# A tryptophan among arginines: designing a binder for a CGNR zinc finger protein

The most distinctive residue of this site is a tryptophan, held in a loop and surrounded by arginines. It belongs to a zinc finger CGNR domain-containing protein from Actinomycetes, whose family is named after a short Cys-Gly-Asn-Arg motif. The binder is a small protein of three strands and two helices. Every verdict on binding below was computed by a model; none was measured at the bench.

Target sequence: MSGSAALDLVGTVTWRRADPTELLTGPADLARWLDACADLPDGVTVTPEILGRARDLREAVHRLATDRLAGRAFDPAALAVVNGTARGPGLTVQLDDHGTRRTGDADAVLAELARDAVAVLADRDTPLKECGRPACTRLYLDRSRGARRTWCGMDECGNRVKAAAYRARKKTITGS

Starting binder sequence: GYRGVAEPDGDILHVEIYDGDEMVNEFYVYDAESEREMREIARDVEENPEEMYELFLEEIRAQR

On the target, Trp151 sits beside a loop rich in positive charge, including Arg143, Arg145, Arg148 and Arg149. Next comes a short strand, Arg160 to Lys162, and then a helix that presents Tyr166, Arg167 and Arg169. In the starting model, the binder's third strand paired with the target strand through backbone hydrogen bonds. Its second strand faced the arginine loop, and its helices lay over Tyr166 and its neighbors.

## The first binder helix, beside Arg167 and Lys170

The first variant put aspartate in place of Glu37 and arginine in place of Glu40. Both glutamates were on the binder's first helix, where Glu37 formed a salt bridge with target Arg167 and Glu40 formed one with target Lys170.

The variant scored level with the parent sequence, which stayed unchanged. The model did not settle on a reliable placement, so there were no new contacts to read. Nor do the contacts explain why reversing the charge opposite Lys170 made so little difference.

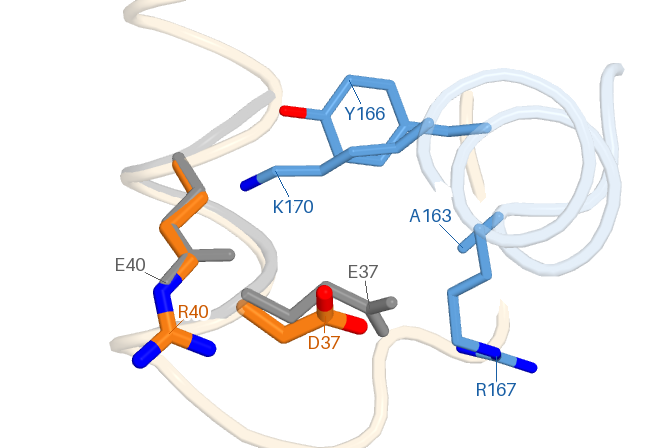
Aspartate in place of Glu37 and arginine in place of Glu40, laid onto the earlier design's pose near target Ala163, Tyr166, Arg167 and Lys170, with old side chains gray, new ones orange and target residues blue. Here and below, any dashes link polar atoms that lie close in one sampled model; a bond that most other predictions lack is treated as absent in the text.

## The arginine loop and the helix ends

The next variant carried four edits: tyrosine in place of His14, leucine in place of Tyr18, leucine in place of Asp21 and lysine in place of Leu55. His14 and Asp21 had no steady contact with the target. Tyr18 lay against target Arg145 and its side chain hydrogen-bonded to that residue's backbone, while Leu55, on the second helix, touched target Tyr166 and Arg169.

Predicted affinity increased, and all four edits were carried forward. Tyr14 now rested against target Ser144 and Arg149, Leu18 lay on Arg148, and Leu21 only grazed Arg148. Lys55 kept contact with Arg169 despite their like charges. Binder Glu7 and Asp9 also gained salt bridges with Arg145 and Arg149. The new aromatic surface at position 14 may have helped, but the four edits cannot be separated.

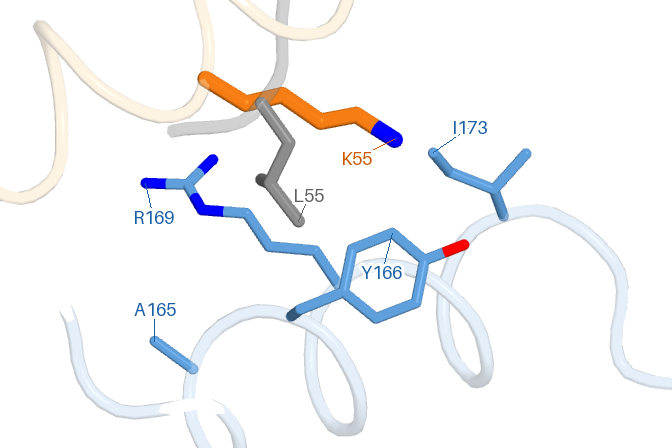
Lysine in place of Leu55, near target Ala165, Tyr166, Arg169 and Ile173.

Three edits followed on this new parent: asparagine in place of Glu16, aspartate in place of Glu37 and lysine in place of Met52. Glu16, on the second strand, made a salt bridge with target Arg148. Glu37 still paired with Arg167, and Met52, on the second helix, lay against Tyr166.

The modelled interface deteriorated sharply, and the parent sequence was kept. With no dependable pose, the new contacts are unknown. One likely factor is the loss of negative charge opposite Arg148, though the other two edits may have contributed.

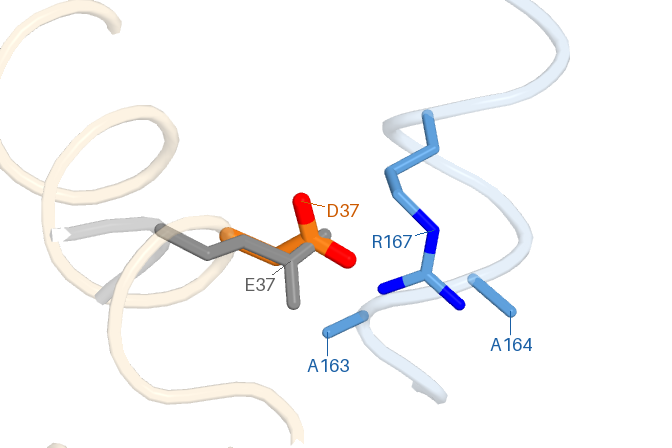
Aspartate in place of Glu37, laid onto the earlier design's pose near target Ala163, Ala164 and Arg167.

## Acids and a hydrophobic residue on the helices

Another variant placed histidine at Glu40 and phenylalanine at Glu58. In the parent, Glu40 made only slight contact with target Tyr166 and Lys170, whereas Glu58, on the second helix, formed a salt bridge with Arg169.

It scored far below the parent sequence, which did not change. The model gave no trustworthy placement. Phenylalanine cannot replace the charge that faced Arg169, a plausible source of the loss, but the histidine came with it and may share the blame.

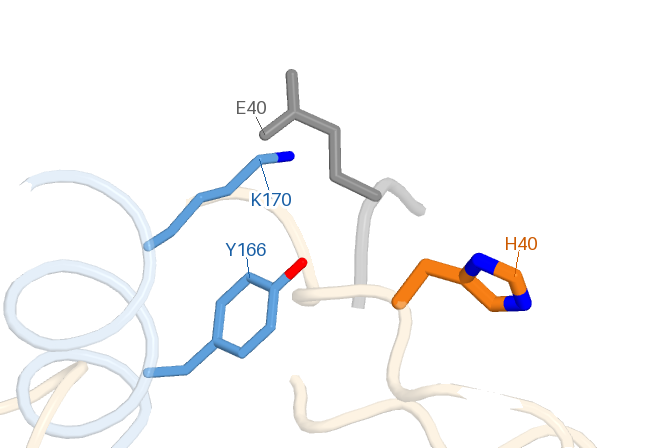
Histidine in place of Glu40, laid onto the earlier design's pose near target Tyr166 and Lys170.

The following variant combined valine in place of Ile12, serine in place of Glu16 and valine in place of Ile41. Ile12 had no steady target contact. Glu16 held its salt bridge with Arg148, and Ile41, on the first helix, sat against Ala163 and Tyr166.

Predicted affinity decreased by a wide margin, so none of these edits was adopted. The pose was again too uncertain to show what the new side chains touched. Serine, small and uncharged, could not have kept the pairing with Arg148, which probably mattered; the share owed to the two valines is unknown.

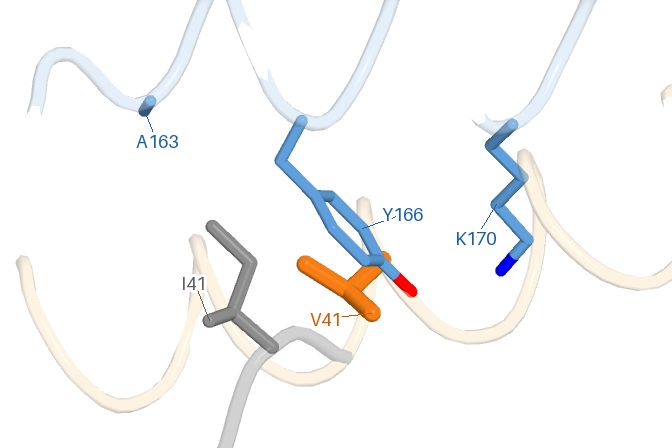
Valine in place of Ile41, laid onto the earlier design's pose near target Ala163, Tyr166 and Lys170.

## Glu26 and the tryptophan loop

Two edits came next: glutamine in place of Glu26 and methionine in place of Glu37. Glu26, on the third strand, lay against target Trp151. Its side chain hydrogen-bonded to Thr150 and Trp151, while its own backbone bonded to Asn159. Glu37 kept its salt bridge with Arg167.

The modelled interaction became much weaker, and the parent sequence stood. No reliable new contacts emerged. Glutamine is close to glutamate in size but lacks its charge, which may count in a loop so rich in arginine. Methionine also removed a charge, so the result cannot be assigned to either edit.

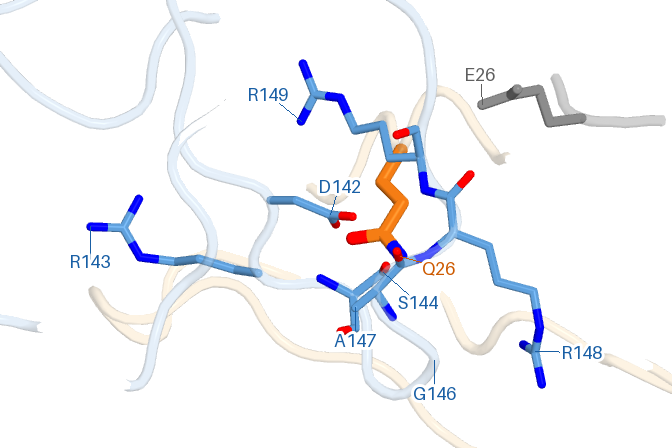
Glutamine in place of Glu26, laid onto the earlier design's pose near target Asp142, Arg143, Ser144, Gly146, Ala147, Arg148 and Arg149.

## Hydrophobic contacts around the target strand

A further variant put valine in place of Ala32 and methionine in place of Ile60. Ala32, in the loop after the third strand, made only light contact with target Ala163. Ile60, on the second helix, rested on Asn159 and Val161.

There was no real change in score, and the parent sequence was retained. Val32 still made only light contact with Ala163, while Met60 touched Arg160 as well as Asn159 and Val161. Swapping one hydrophobic side chain for another probably preserved most of the surface here.

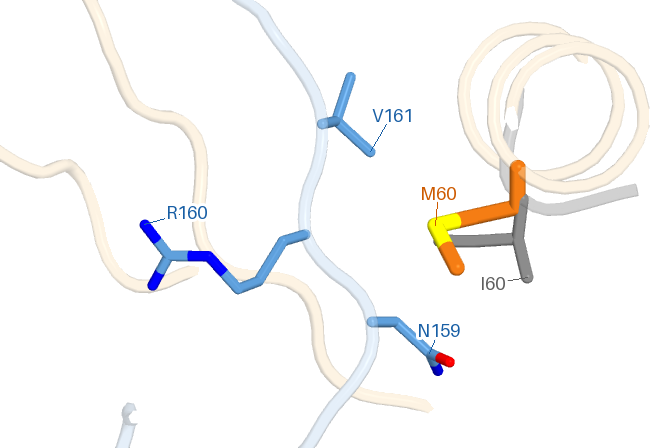
Methionine in place of Ile60, near target Asn159, Arg160 and Val161.

Four edits then came together: phenylalanine in place of Tyr30, glutamine in place of Glu40, glutamate in place of Asp44 and alanine in place of Glu58. Tyr30 covered target Arg160, Val161 and Lys162, and its backbone paired with Val161 and Ala163. Glu40 made slight contact with Tyr166 and Lys170, Asp44 hydrogen-bonded to Tyr166, and Glu58 formed its salt bridge with Arg169.

This variant scored far below the parent sequence, which was kept. The model offered no firm pose. Two negative charges were lost near a positively charged surface, which may have hurt, but the effect of Tyr30's missing hydroxyl cannot be singled out.

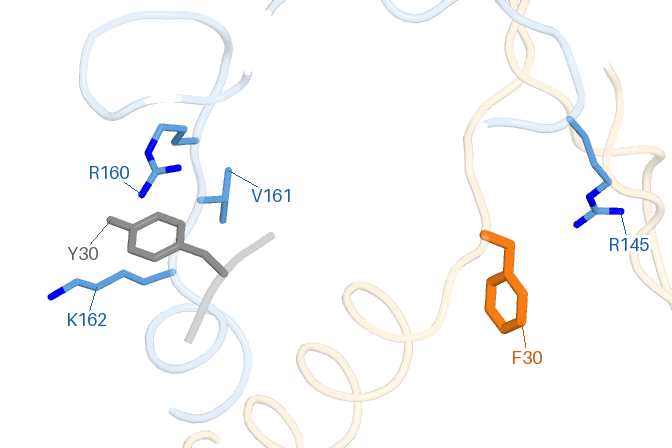
Phenylalanine in place of Tyr30, laid onto the earlier design's pose near target Arg145, Arg160, Val161 and Lys162.

## The third binder strand, over Trp151 and Val161

The next variant had histidine in place of Tyr14, phenylalanine in place of Tyr28, phenylalanine in place of Val29 and leucine in place of Tyr30. Tyr14 touched Ser144 and Arg149. Tyr28 covered Arg149, Trp151 and nearby residues, with a side-chain hydrogen bond to the backbone of Trp151. Val29 touched Ala163, and Tyr30 spanned Arg160 to Lys162.

The modelled interface deteriorated, and the parent sequence was left as it was. His14 kept Arg149 but lost Ser144. Phe28 held on to Trp151, Phe29 moved to Val161 and Tyr166, and Leu30 kept only Arg160 among its side-chain contacts. Both His14 and Leu30 covered less of the target, a likely contribution to the lower score.

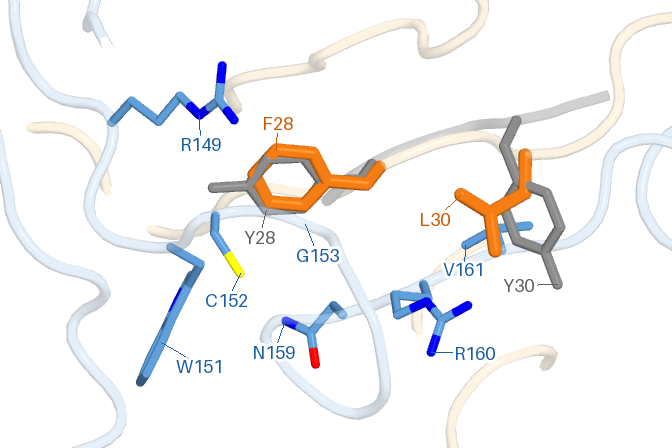
Phenylalanine in place of Tyr28 and leucine in place of Tyr30, near target Arg149, Trp151, Cys152, Gly153, Asn159, Arg160 and Val161.

Glutamate in place of Val5, phenylalanine in place of Tyr28 and leucine in place of Val29 made up another variant. Val5, on the first strand, only brushed target Arg145. Tyr28 and Val29 had the same contacts as before, over Trp151 and against Ala163.

It scored above the parent sequence, and these three edits were carried forward. Glu5 lay against Arg145 and formed a salt bridge with Arg148. Phe28 kept its neighbors but lost the side-chain hydrogen bond to Trp151's backbone, and Leu29 now touched Val161. The added negative charge at position 5 plausibly helped, though it was not tested alone.

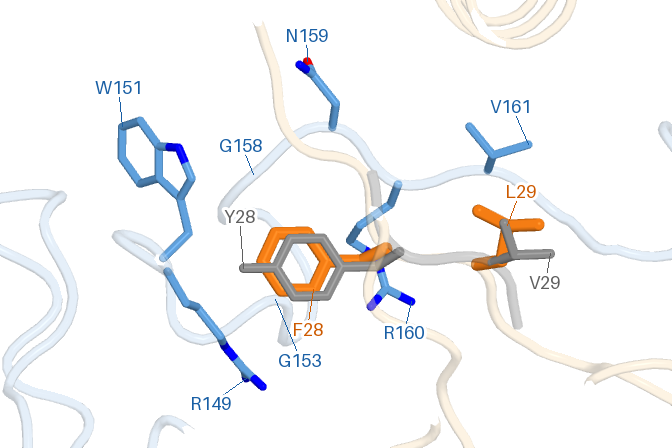
Phenylalanine in place of Tyr28 and leucine in place of Val29, near target Arg149, Trp151, Gly153, Gly158, Asn159, Arg160 and Val161.

From this parent came aspartate in place of Glu16, isoleucine in place of Leu29 and leucine in place of Ile41. Glu16 still paired with Arg148, Leu29 touched Val161, and Ile41 sat against Tyr166.

Predicted affinity fell heavily, and the edits were dropped. No confident contacts could be read. Aspartate keeps the charge but is shorter, so it may have reached Arg148 less well; the two hydrophobic swaps leave that unproven.

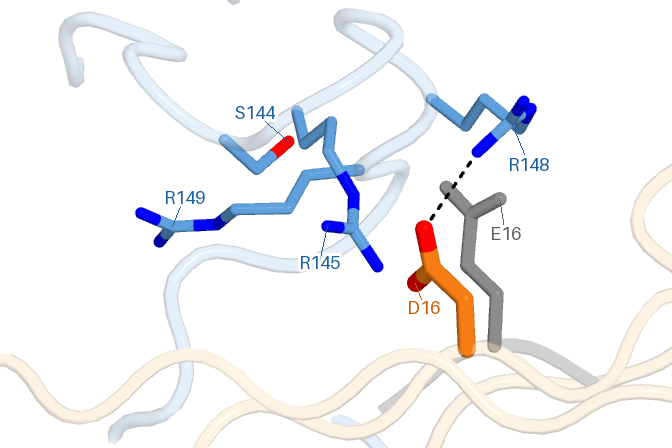
Aspartate in place of Glu16, near target Ser144, Arg145, Arg148 and Arg149.

## The loop and helix at Ala163 and Arg167

Next, leucine stood in place of Ala32 and glutamine in place of Glu37. Ala32 made slight contact with target Ala163, and Glu37 formed the salt bridge with Arg167.

The modelled interaction got stronger, and both edits joined the parent sequence. Leu32 now rested firmly against Ala163, while Gln37 made only glancing contact with Ala163 and Arg167. The larger hydrophobic side chain at position 32 probably helped. The lost salt bridge did not prevent the gain, but its separate cost is unknown.

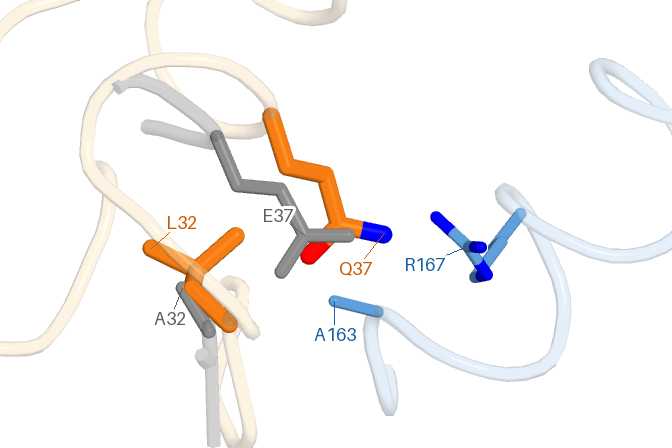
Glutamine in place of Glu37 and leucine in place of Ala32, near target Ala163 and Arg167.

## Aromatic and acidic side chains across the site

Valine in place of Phe27 and leucine in place of Phe28 were tried together. Phe27 touched Asn159 and Val161. Phe28 covered Arg149, Trp151, Cys152 and Gly153, and its backbone paired with Asn159 and Val161.

The variant scored far below the parent sequence, which remained in place. Its pose was unreliable. Both edits removed an aromatic ring, and the loss of that broad surface is a reasonable explanation for the pair.

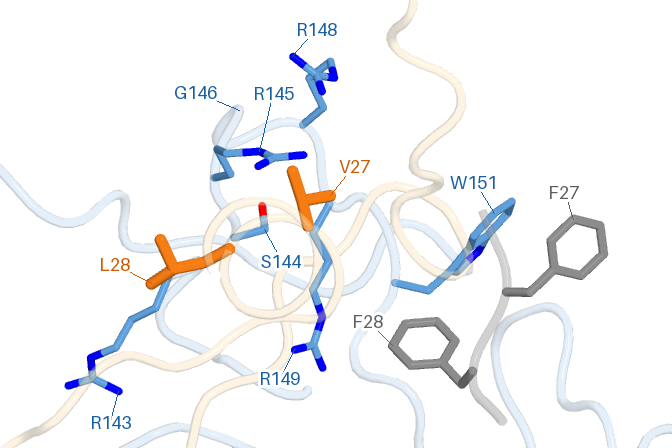
Leucine in place of Phe28 and valine in place of Phe27, laid onto the earlier design's pose near target Arg143, Ser144, Arg145, Gly146, Arg148, Arg149 and Trp151.

Histidine in place of Tyr14 then returned, this time with valine in place of Ile41. Tyr14 touched Ser144 and Arg149, and Ile41 touched Tyr166.

Predicted affinity decreased, though not drastically, and the parent sequence was kept. His14 again lost Ser144, while Val41 still reached Tyr166. Glu7 also lost its contacts with Ser144 and the backbone of Arg145. Histidine's smaller surface may explain part of the drop.

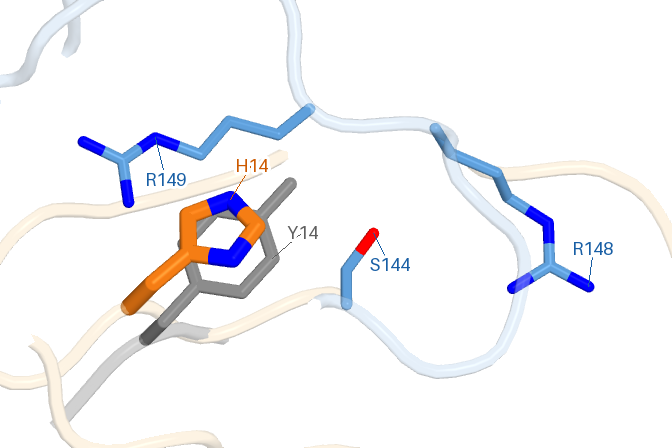
Histidine in place of Tyr14, near target Ser144, Arg148 and Arg149.

Another variant carried valine in place of Leu21, tyrosine in place of Glu26 and tyrosine in place of Asp44. Leu21 barely met Arg148, and Asp44 no longer had a steady contact. Glu26 lay along Arg149, Thr150 and Trp151, with side-chain hydrogen bonds to that loop.

The modelled interface collapsed, and no edit was retained. The new contacts could not be resolved. Tyrosine lacks glutamate's negative charge, which probably suited this arginine-rich loop, but the other edits may also have mattered.

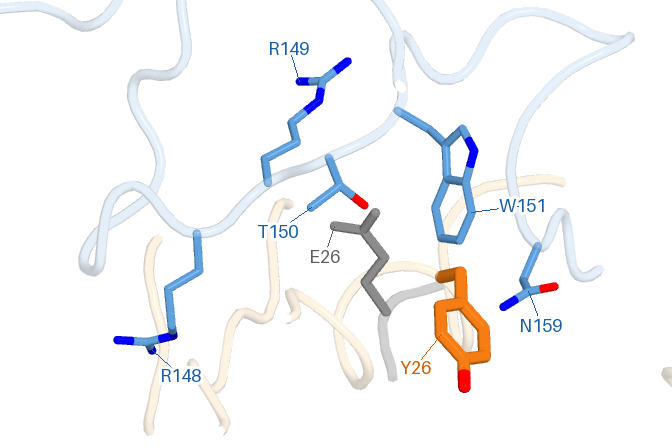
Tyrosine in place of Glu26, laid onto the earlier design's pose near target Arg148, Arg149, Thr150, Trp151 and Asn159.

Four edits followed: aspartate in place of Glu5, arginine in place of Glu7, glutamate in place of Gln37 and glutamate in place of Asp44. Glu5 paired with Arg148. Glu7 touched Ser144 and Arg145, with a side-chain hydrogen bond to the backbone of Arg145. Gln37 made slight contact with Ala163 and Arg167, and Asp44 made none that was steady.

The variant scored far below the parent sequence, which was unchanged. No firm pose emerged. Arginine at position 7 would bring positive charge toward Arg145, so repulsion is a likely factor, but not one isolated from the other edits.

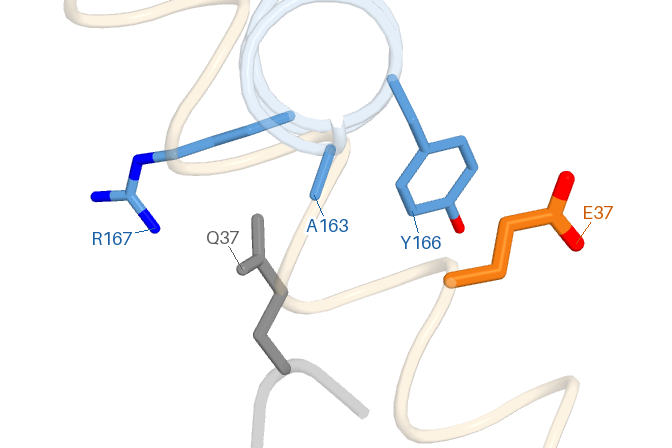
Glutamate in place of Gln37, laid onto the earlier design's pose near target Ala163, Tyr166 and Arg167.

Proline in place of Glu33 was paired with leucine in place of Ile41. Glu33, in the loop before the first helix, lay against Arg167, and Ile41 touched Tyr166.

The modelled interaction weakened greatly, and the parent sequence was kept. No new contacts could be trusted. Proline removed a negative charge near Arg167, which may have contributed, while the effect of leucine remains unclear.

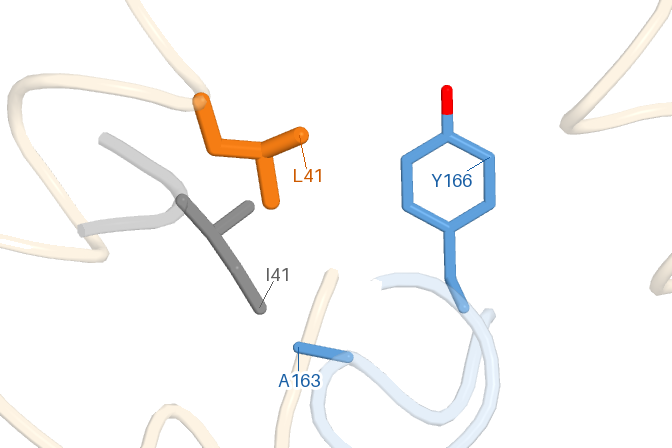
Leucine in place of Ile41, near target Ala163 and Tyr166.

## The finished interface and what the target wants

The best design overall was the parent sequence completed by Leu32 and Gln37. It scored far above the starting design, with a confident predicted interface.

Final binder sequence: GYRGEAEPDGDILYVEILDGLEMVNEFFLYDLESERQMREIARDVEENPEEMYEKFLEEIRAQR

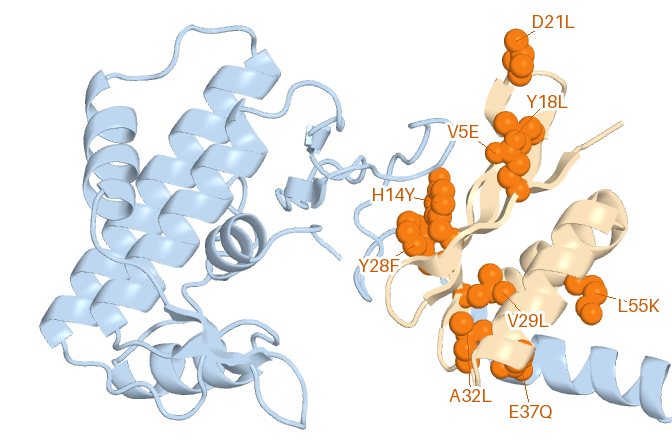
The whole final complex, with the target pale blue, the binder pale orange and the side chains that differ from the start shown as orange spheres.

The predictions favor a binder whose third strand pairs with the target strand from Asn159 to Ala163 and lays aromatic side chains beside it. Phe27 and Phe28 carry much of that surface. At position 28, phenylalanine was accepted in a better-scoring combination, while leucine appeared only in a much poorer one. Tyr30 is also best kept, since both replacements came in poorer variants, though never alone.

Around the arginine loop, the predictions favor acids: Glu5, Glu7, Glu16 and Glu26. Every replacement of Glu16 and Glu26 accompanied a large loss, and even aspartate at position 16 fared badly in its combination. Tyrosine at position 14 is preferable to histidine, which came with a lower score in both variants that carried it.

Near Ala163, a leucine at position 32 looks favorable. Ile41 and Met52 supply hydrophobic contact to Tyr166, and replacing them is risky, though no variant isolated either one. Position 60 appears to accept isoleucine or methionine. Position 37 is less simple: glutamine appeared in a better design even though it gave up the salt bridge with Arg167, so not every available charge pair needs to be filled.

The main things to avoid are added positive charge facing the arginine loop, loss of its acidic partners and loss of aromatic cover near Trp151. Because every variant combined edits, these remain modelled preferences, best tested one substitution at a time.